What a nanobody needs to bind the xanthomonalisin PKD domain

The target is the PKD domain of xanthomonalisin from Xanthomonas sp.: TNAPPVANFSVATTGLVATFTDSSTDSDGSIASHAWTFGDGSTSTATSPSHTYSAAGTYSVAETVTDNAGATSTKTSSVTVSSSGGTG

The starting nanobody, numbered sequentially along its chain, is: QVQLVESGGGLVQAGGSLRLSCAASESKYKLILMGWFRQAPGPEREFVATIVWEDGTTYYRNSVKGRFTISRDNAKNTVYLQMNNMKPEDTAVYYCAAFYFGFGETPTIEEYWGQGTQVTVSS

Structure prediction before any mutation:
């Protein structure tokens, strides 16, 4: 069996849009899939998705990665988005 | 509920070949990874080969590279394992596995397993 994966990602926000960059690792480099929930009922299987929220707020985002042998790892992060054009 | 139907196991002499197949029933969930694991006498089930359903990327246990080939038929949700140049150490119960993206508050990977098929390699 391979070493289990380690889920990781970063996020950048602009208004209601959150852009996620996957940085997940496996010691041998064999990440087979990525799965996302964005905390508003939306999901994605893209490696590094971009998601637009319908409302400002703080959302719990989770990424689960699966390696070539079916082992998984999940990272959760809070993401705050605000209305476009707001300051502060 | 996904059901996996395995076939193709049996007895083979060393150096011989077998082909396993495994068909997954239809599911509302997205199939993401499918493949084969095996368990010899002992505590651990070991990875043999998997294929990423979306793009066909394959992964193999090092000890089977060059001897085993995993392939798929997308239309039938079926995965195949061609096992060539078999060795006594390949003797095991072979399990088909399928991994699906599930929906919930966090992304879950739902795993389904076949009941296993015995493969025995005699010297």
């Amino acid at each position: 069996t391979n070493a289990p994966p380690v889920a990781n990602f970063s996020v950048a926000t602009t208004g209601l849009v959150a852009t996620f960059t996957d940085s997940s690792t496996d010691s041998d480099g064999s990440i087979a899939s990525h799965a996302w929930t964005f905390g508003d009922g939306s999901t994605s299987t893209a490696t590094s998705p971009s998601h637009t929220y319908s409302a400002a707020g703080t959302y719990s985002v989770a990424e689960t990665v699966t390696d070539n042998a079916g082992a998984t790892s999940t990272k959760t992060s809070s993401v705050t988005v605000s209305s476009s054009g707001g300051t502060g | 509920q996904v059901q996996l139907v395995e076939s193709g196991g049996g007895l083979v002499q060393a150096g011989g070949s077998l082909r396993l197949s495994c068909a997954a029933s239809e599911s509302k969930y997205k199939l993401i990874l499918m493949g084969w694991f095996r368990q010899a006498p002992g505590p651990e089930r070991e990875f043999v080969a998997t294929i990423v359903w979306e793009d066909g990327t394959t992964y193999y246990r090092n000890s089977v590279k060059g001897r085993f080939t995993i392939s798929r038929d997308n239309a039938k949700n079926t995965v195949y394992l061609q096992m060539n140049n078999m060795k006594p150490e390949d003797t095991a119960v072979y399990y088909c596995a399928a991994f699906y993206f599930g929906f919930g508050e966090t992304p879950t990977i739902e795993e389904y397993w076949g009941q296993g098929t015995q493969v025995t390699v005699s010297s």

Every structure and binding change here is a computed prediction, unconfirmed by measurement.

Q: The binder's Tyr59, in CDR2, rests against target Ser30, Ala32 and Asn68. Is the Y59W variant predicted to bind worse than the parent, meaning the best design so far?

A: Yes, worse, and the model cannot place it reliably. Tryptophan's larger double ring may not fit where tyrosine lies. The starting design remains the parent.

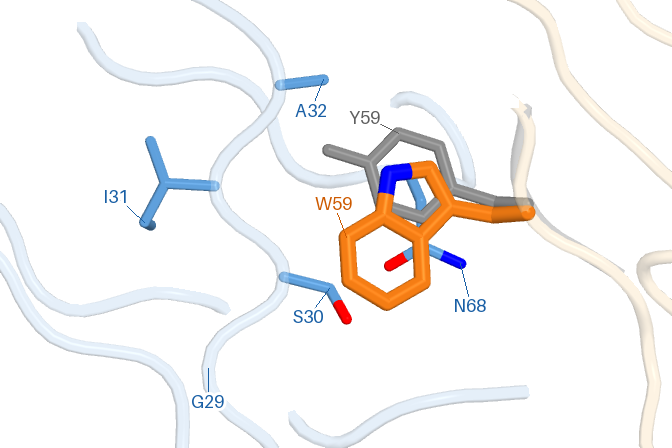
Y59W is overlaid on the parent's pose near target Ser30, Ala32 and Asn68, with the old side chain gray, the new one orange and target residues blue. The close-ups each come from a single predicted structure, whose polar contacts are dashed; some don't hold up in repeat predictions, and the text doesn't count them.

Q: The binder's Pro107, in CDR3, contacts target Ala35, Trp36, Thr37, Ala62, Glu63 and Thr64, and its backbone hydrogen-bonds to Thr64. Is P107A expected to keep, gain or lose binding?

A: It is likely to lose a great deal, with no dependable pose, and is dropped. In the loop as it stands, proline's ring probably supplies both contact and stiffness.

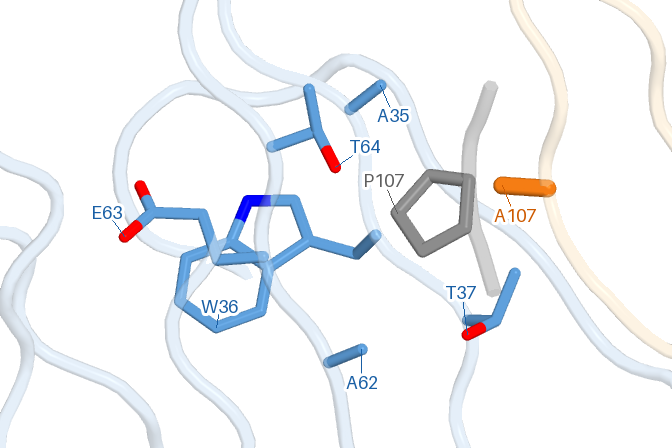
P107A is overlaid on the parent's pose by target Ala35, Trp36, Thr37 and Thr64.

Q: The binder's Val52, in CDR2, touches target Ala32, while its Pro107 lies across two target strands. Imagine a version with V52S and P107I. How would its predicted affinity compare?

A: Far lower, with an uncertain placement, so the parent stays. Serine offers less nonpolar surface and isoleucine replaces a compact ring with a branched chain. Either could be responsible.

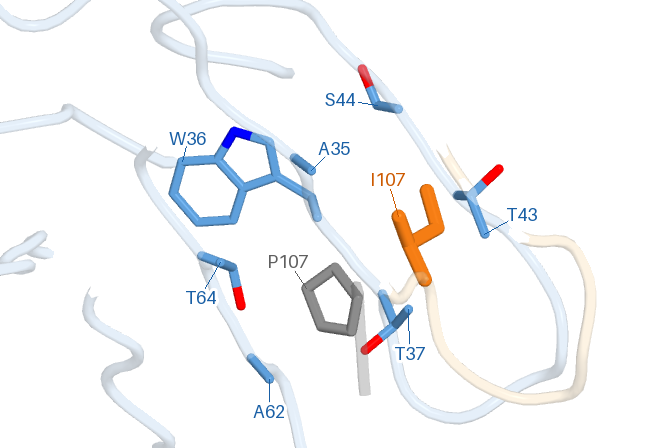
P107I is overlaid on the parent's pose near target Ala35, Trp36, Thr37 and Ala62.

Q: The binder's Tyr59 covers target Ser30, Ala32 and Asn68, and its CDR3 Ile109 meets target Thr72. Could Y59R with I109V give a tighter modelled hold?

A: No, a much looser one, without a settled pose, and both are discarded. Arginine puts a flexible, charged chain on uncharged residues, and valine shortens the reach toward Thr72. The step cannot separate these possible costs.

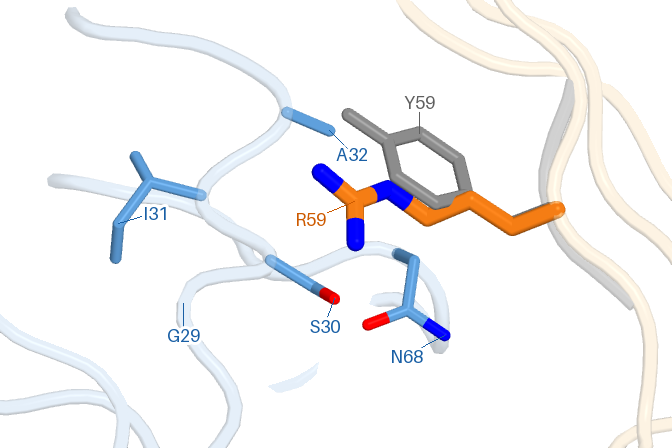
Y59R is overlaid on the parent's pose beside target Ser30, Ala32 and Asn68.

Q: The binder's Leu33, in CDR1, grazes target Ala32, Thr66, Asp67, Asn68 and Gly70, and its Val52 also meets Ala32. Does predicted binding survive L33P with V52L intact?

A: No, it weakens sharply, no clear pose emerges, and neither is kept. Proline removes a backbone NH and may distort the binder, while the longer leucine may crowd Ala32.

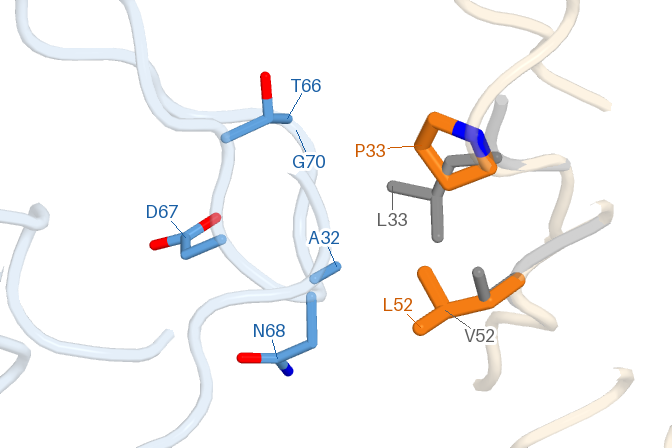
L33P and V52L are overlaid on the parent's pose near target Ala32, Thr66 and Asn68.

Q: In the binder's CDR3, Phe99 lies against target Gly70, and the backbone of Glu105 hydrogen-bonds to target Thr37. Is the variant with F99Y and E105Y predicted to bind worse than the parent?

A: Yes, far worse, and it is rejected with its position unresolved. The added hydroxyl at 99 may lack a partner, or a bulky ring at 105 may disturb the loop.

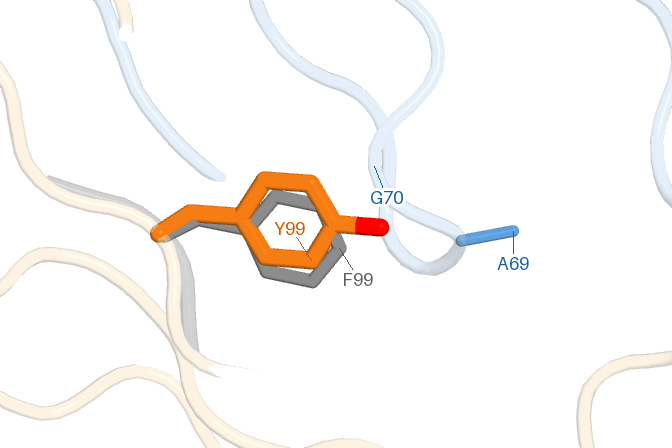
F99Y is overlaid on the parent's pose next to target Ala69 and Gly70.

Q: Take the binder's Phe99 alone, with its ring on target Gly70. Should we expect F99I to keep, gain or lose binding?

A: Expect a large loss, with no trustworthy pose, so Phe99 stays. Glycine has no side chain, which lets a flat ring lie close to its backbone. Branched isoleucine probably cannot do the same, although it is also hydrophobic.

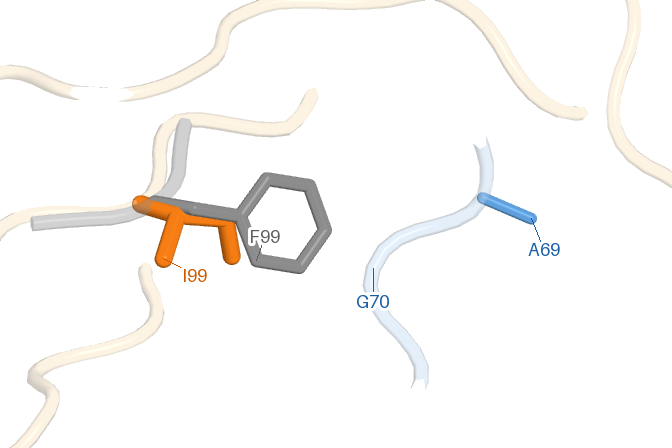
F99I is overlaid on the parent's pose next to target Ala69 and Gly70.

Q: The binder's Pro107 reaches target Ala35 through Thr37 and Ala62 through Thr64, and its Ile109 touches target Thr72. Imagine P107S combined with I109M. How would computed affinity compare?

A: It falls far below the parent's, the pose is unreliable, and both are dropped. Each replacement is more flexible than the original, so either may loosen this stretch of CDR3.

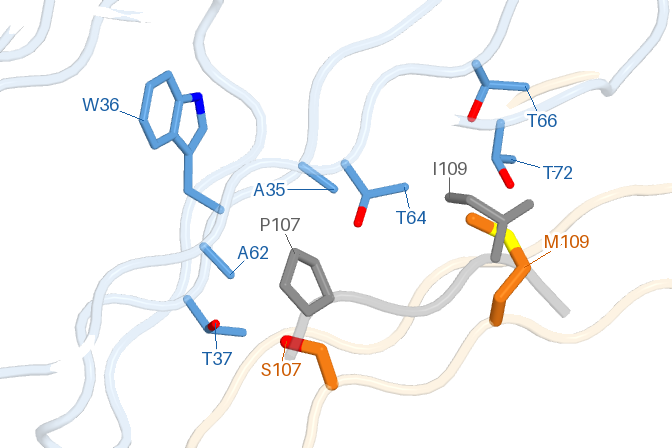
P107S and I109M are overlaid on the parent's pose near target Thr37, Thr64 and Thr72.

Q: The binder's Ile32, in CDR1, only brushes target Ser33 and Thr66, whereas its Pro107 sits closely against the strands. Could I32L with P107I tighten the predicted hold?

A: No, it loosens greatly, leaving no credible pose, and the parent is unchanged. P107I appears in two poor variants now, which casts suspicion on its bulk, but neither isolates it.

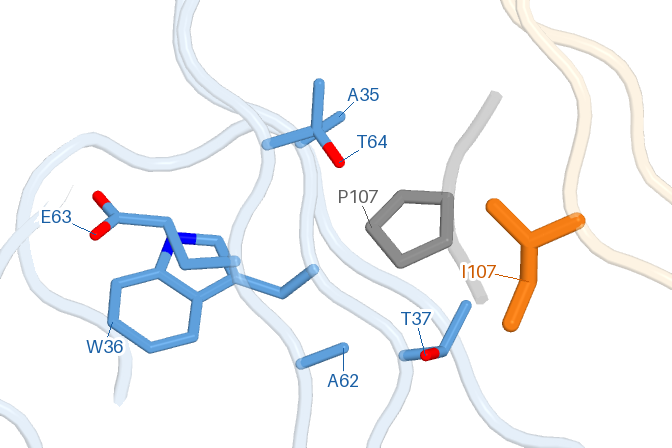
P107I is overlaid on the parent's pose by target Ala35, Trp36, Ala62 and Thr64.

Q: The binder's Val52 sits on target Ala32, and its Pro107 on the patch around target Trp36 and Thr64. Does modelled binding survive V52M with P107Y?

A: No, it drops steeply, the binder cannot be placed with assurance, and the pair is set aside. Both mutations enlarge side chains already in contact, so crowding is plausible at either site.

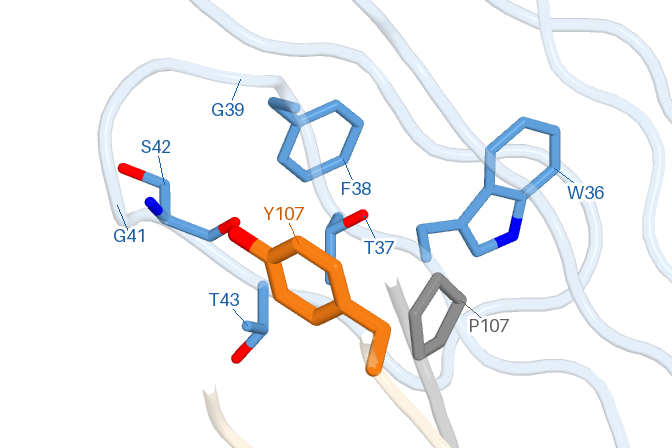
P107Y is overlaid on the parent's pose near target Trp36, Thr37, Phe38 and Thr43.

Q: The binder's Ile32 makes only glancing contact with target Ser33 and Thr66. Is the I32T variant predicted to bind worse than the parent?

A: No, it is predicted to bind better and becomes the parent. Thr32 hydrogen-bonds to target Ser33. The binder's Phe101 gains target His34 but loses Thr43, its Phe103 gains Ala35, and its Pro107 loses Glu63. Threonine keeps isoleucine's branching and adds a hydroxyl, which probably suits these polar neighbours.

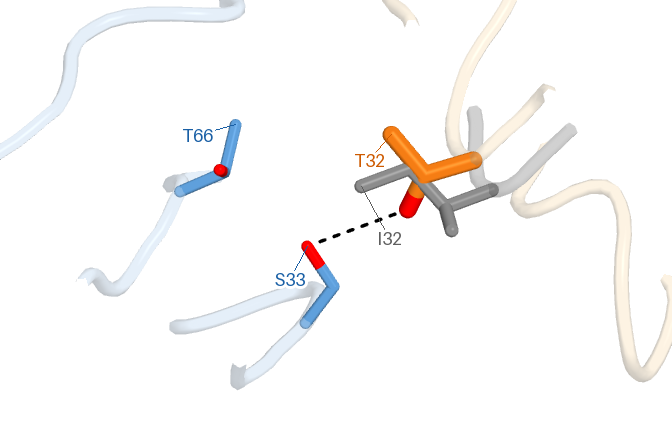
I32T is shown with target Ser33 and Thr66.

Q: The binder's Thr106, in CDR3, leans on target Ala62. Is T106G likely to keep, gain or lose binding?

A: It is predicted to lose binding and is not kept. Gly106 merely skims target Thr37. The binder's Leu33 gains target Ala32 and its Pro107 regains Glu63, but its Phe101 leaves His34 and its Glu105 loses the backbone bond to Thr37. Glycine's freedom may unsettle that neighbouring bond.

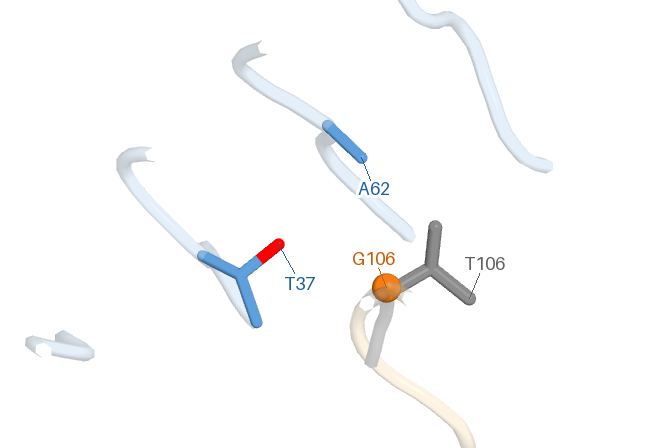
T106G is shown with target Thr37 and Ala62.

Q: The binder's Thr32 hydrogen-bonds to target Ser33, while its CDR3 Glu111 has no lasting target contact. Imagine T32L with E111D. How would predicted affinity compare?

A: Much lower, with no firm pose, so neither is adopted. Leucine cannot make the side-chain hydrogen bond, though the shorter acid at 111 could also matter by altering the loop.

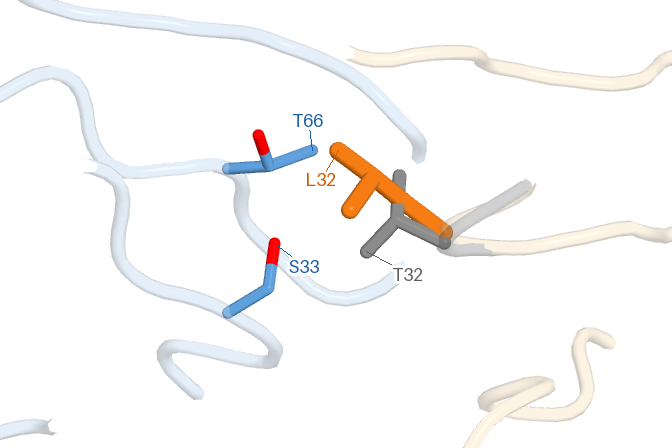
T32L is overlaid on the parent's pose beside target Ser33 and Thr66.

Q: The binder's Glu105 holds target Thr37 through a backbone hydrogen bond. Could E105P give a tighter computed hold?

A: No, a far looser one, with a doubtful placement, so Glu105 stays. Proline has no NH to donate and restricts backbone angles, and either could spoil the pairing with Thr37. Even a backbone contact can depend on the side chain.

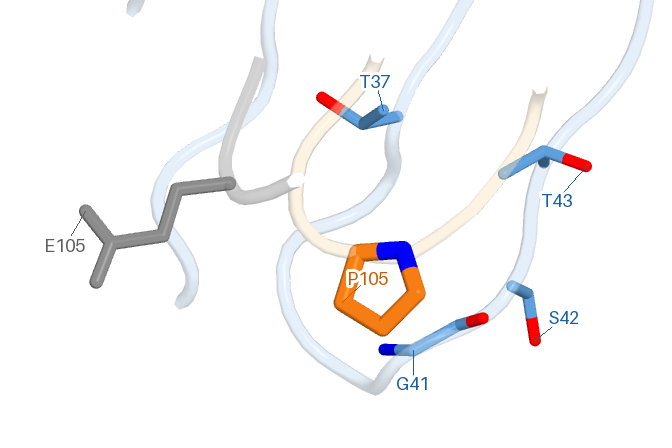
E105P is overlaid on the parent's pose near target Thr37, Gly41, Ser42 and Thr43.

Q: The binder's Thr32 bonds to target Ser33, and its Pro107 contacts target Ala35, Trp36, Thr37, Ala62 and Thr64. Does predicted binding survive T32L with P107A?

A: No, it weakens greatly, no stable placement is found, and both are dropped. P107A alone was costly on the starting design, and losing the hydroxyl at 32 may add to that.

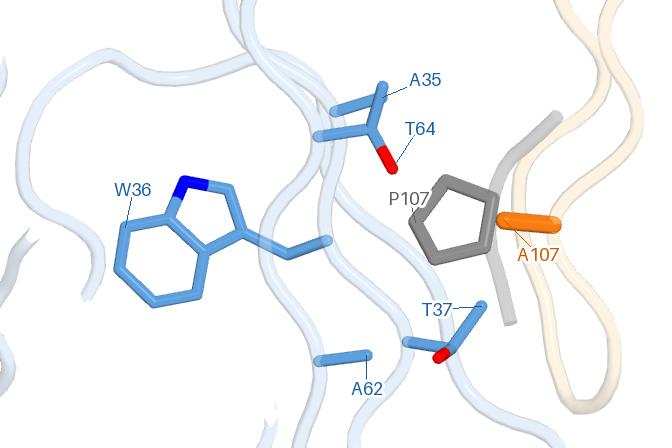
P107A is overlaid on the parent's pose by target Ala35, Trp36, Thr37 and Thr64.

Q: In the binder's CDR3, Phe103 rests on target Ala35 and Thr43, and Pro107 spans the strands carrying target Thr37 and Thr64. Is the variant with F103G and P107A predicted to bind worse than the parent?

A: No, better, and it becomes the parent, keeping Thr32. Gly103 only grazes target Thr37 and Thr43. Ala107 touches Ala62 and makes backbone hydrogen bonds to both Thr37 and Thr64. The binder's Phe101 trades target His34 for Thr37 and Thr43, and its Lys30 settles against Thr45. The binder's Thr32 loses its bond to Ser33, and its Thr106 leaves Ala62.

Alanine frees a backbone NH, and glycine may let the loop shift to use it. That would explain why P107A fares differently here, but F103G is not tested alone, so the credit belongs to the pair.

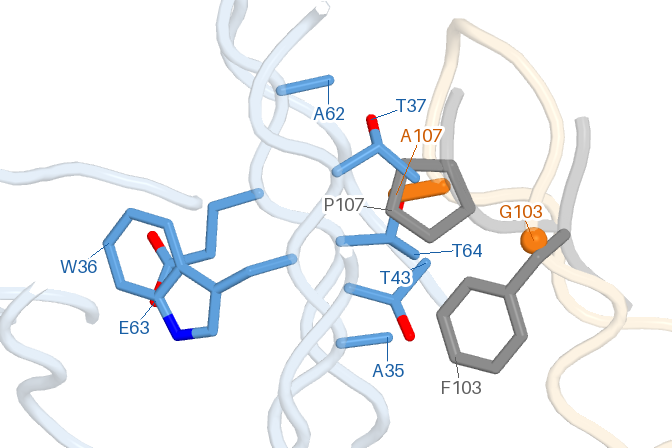
F103G and P107A are shown with target Ala35, Thr37, Thr43, Ala62 and Thr64.

Q: The binder's Tyr59 still meets target Ser30, Ala32 and Asn68, and its Glu105 still bonds to target Thr37. Are Y59W and E105P together expected to keep, gain or lose binding?

A: A heavy loss is expected, with no reliable pose, and the parent stands. Each was unfavorable alone, and the same problems of ring size and backbone geometry probably persist.

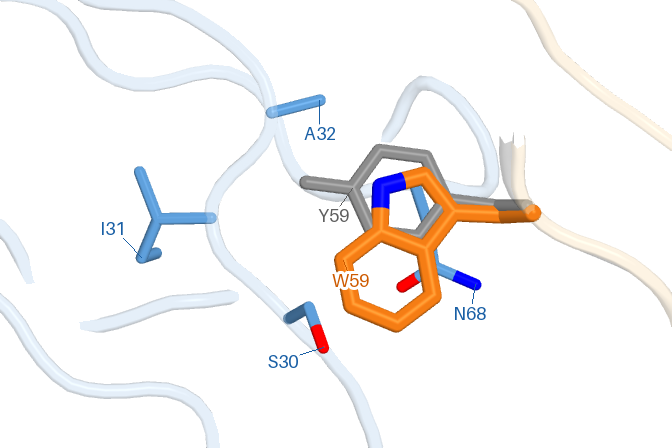
Y59W is overlaid on the parent's pose near target Ser30, Ile31, Ala32 and Asn68.

Q: The binder's Thr32 now only brushes target Ser33, while its Ile109 contacts target Thr64 and Thr72. Imagine T32L with I109V. How would modelled affinity compare?

A: Far lower, with an unresolved pose, so both are discarded. Valine may cover the two threonines less well. Leucine at 32 is also suspect, although this parent has no hydrogen bond there to lose.

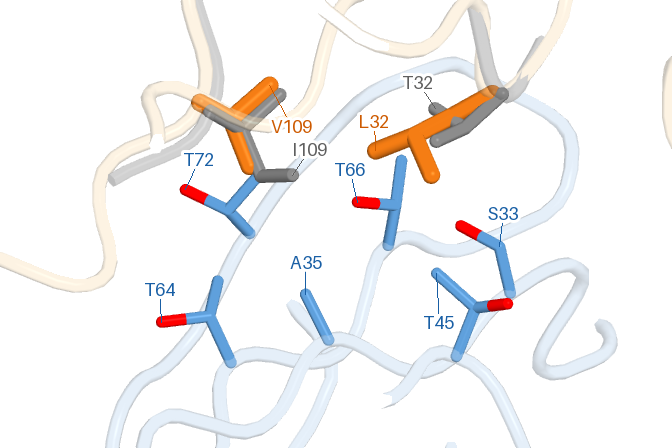
T32L and I109V are overlaid on the parent's pose near target Ser33, Thr64 and Thr72.

Q: The binder's Tyr59 lies on target Ser30, Ala32 and Asn68 in this parent too. Could Y59W alone tighten the predicted hold?

A: No, it loosens markedly, the model finds no convincing placement, and Tyr59 stays. Changing CDR1 and CDR3 apparently makes no room for the larger ring.

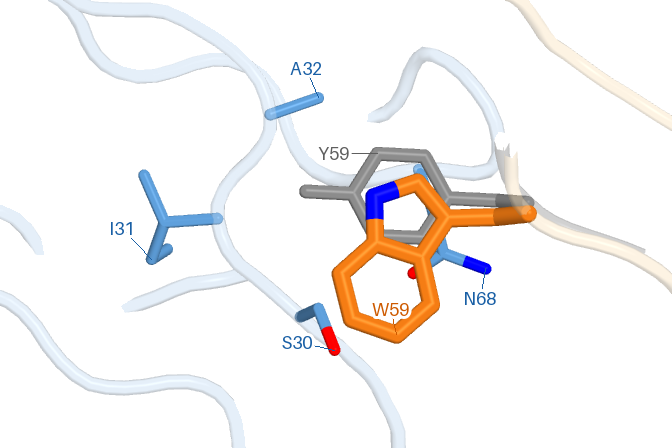
Y59W is overlaid on the parent's pose beside target Ser30, Ala32 and Asn68.

The best design overall carries I32T, F103G and P107A. It is predicted to bind far better than the start, with moderate confidence in its interface.

Its sequence is: QVQLVESGGGLVQAGGSLRLSCAASESKYKLTLMGWFRQAPGPEREFVATIVWEDGTTYYRNSVKGRFTISRDNAKNTVYLQMNNMKPEDTAVYYCAAFYFGGGETATIEEYWGQGTQVTVSS

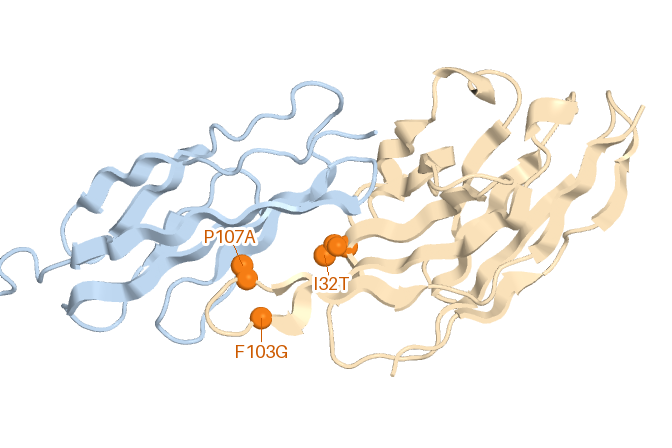
The whole final complex shows the target in pale blue and the binder in pale orange, with the mutated side chains as orange spheres.

For this target, the predictions favor a CDR3 whose backbone hydrogen-bonds to the strands, from binder Glu105 to target Thr37 and from binder Ala107 to target Thr37 and Thr64. Alanine at 107 is favored only alongside Gly103, and with Phe103 present, proline does best. At binder position 32, small, polar threonine is preferred, though its hydrogen bond does not persist.

Around this core, they favor keeping the binder's Phe99 on target Gly70 and its Tyr59 on target Ser30, Ala32 and Asn68. The binder's Val52 on target Ala32 and Ile109 on target Thr64 and Thr72 also seem worth keeping, though neither is changed alone. Other modelled contacts go untested: binder Phe101 covers target Ala35, Thr37, Thr43 and Thr45, framework Phe37 and Phe47 meet target Ala69, binder Thr50 bonds to the backbone of target Asn68, and binder Lys30 and Glu54 bond to target Thr45.

The predictions argue against tryptophan at binder position 59, isoleucine at 99, proline at 105 and glycine at 106. Less directly, from paired mutations, they also discourage leucine at 32 and bulky side chains at 52 or 107.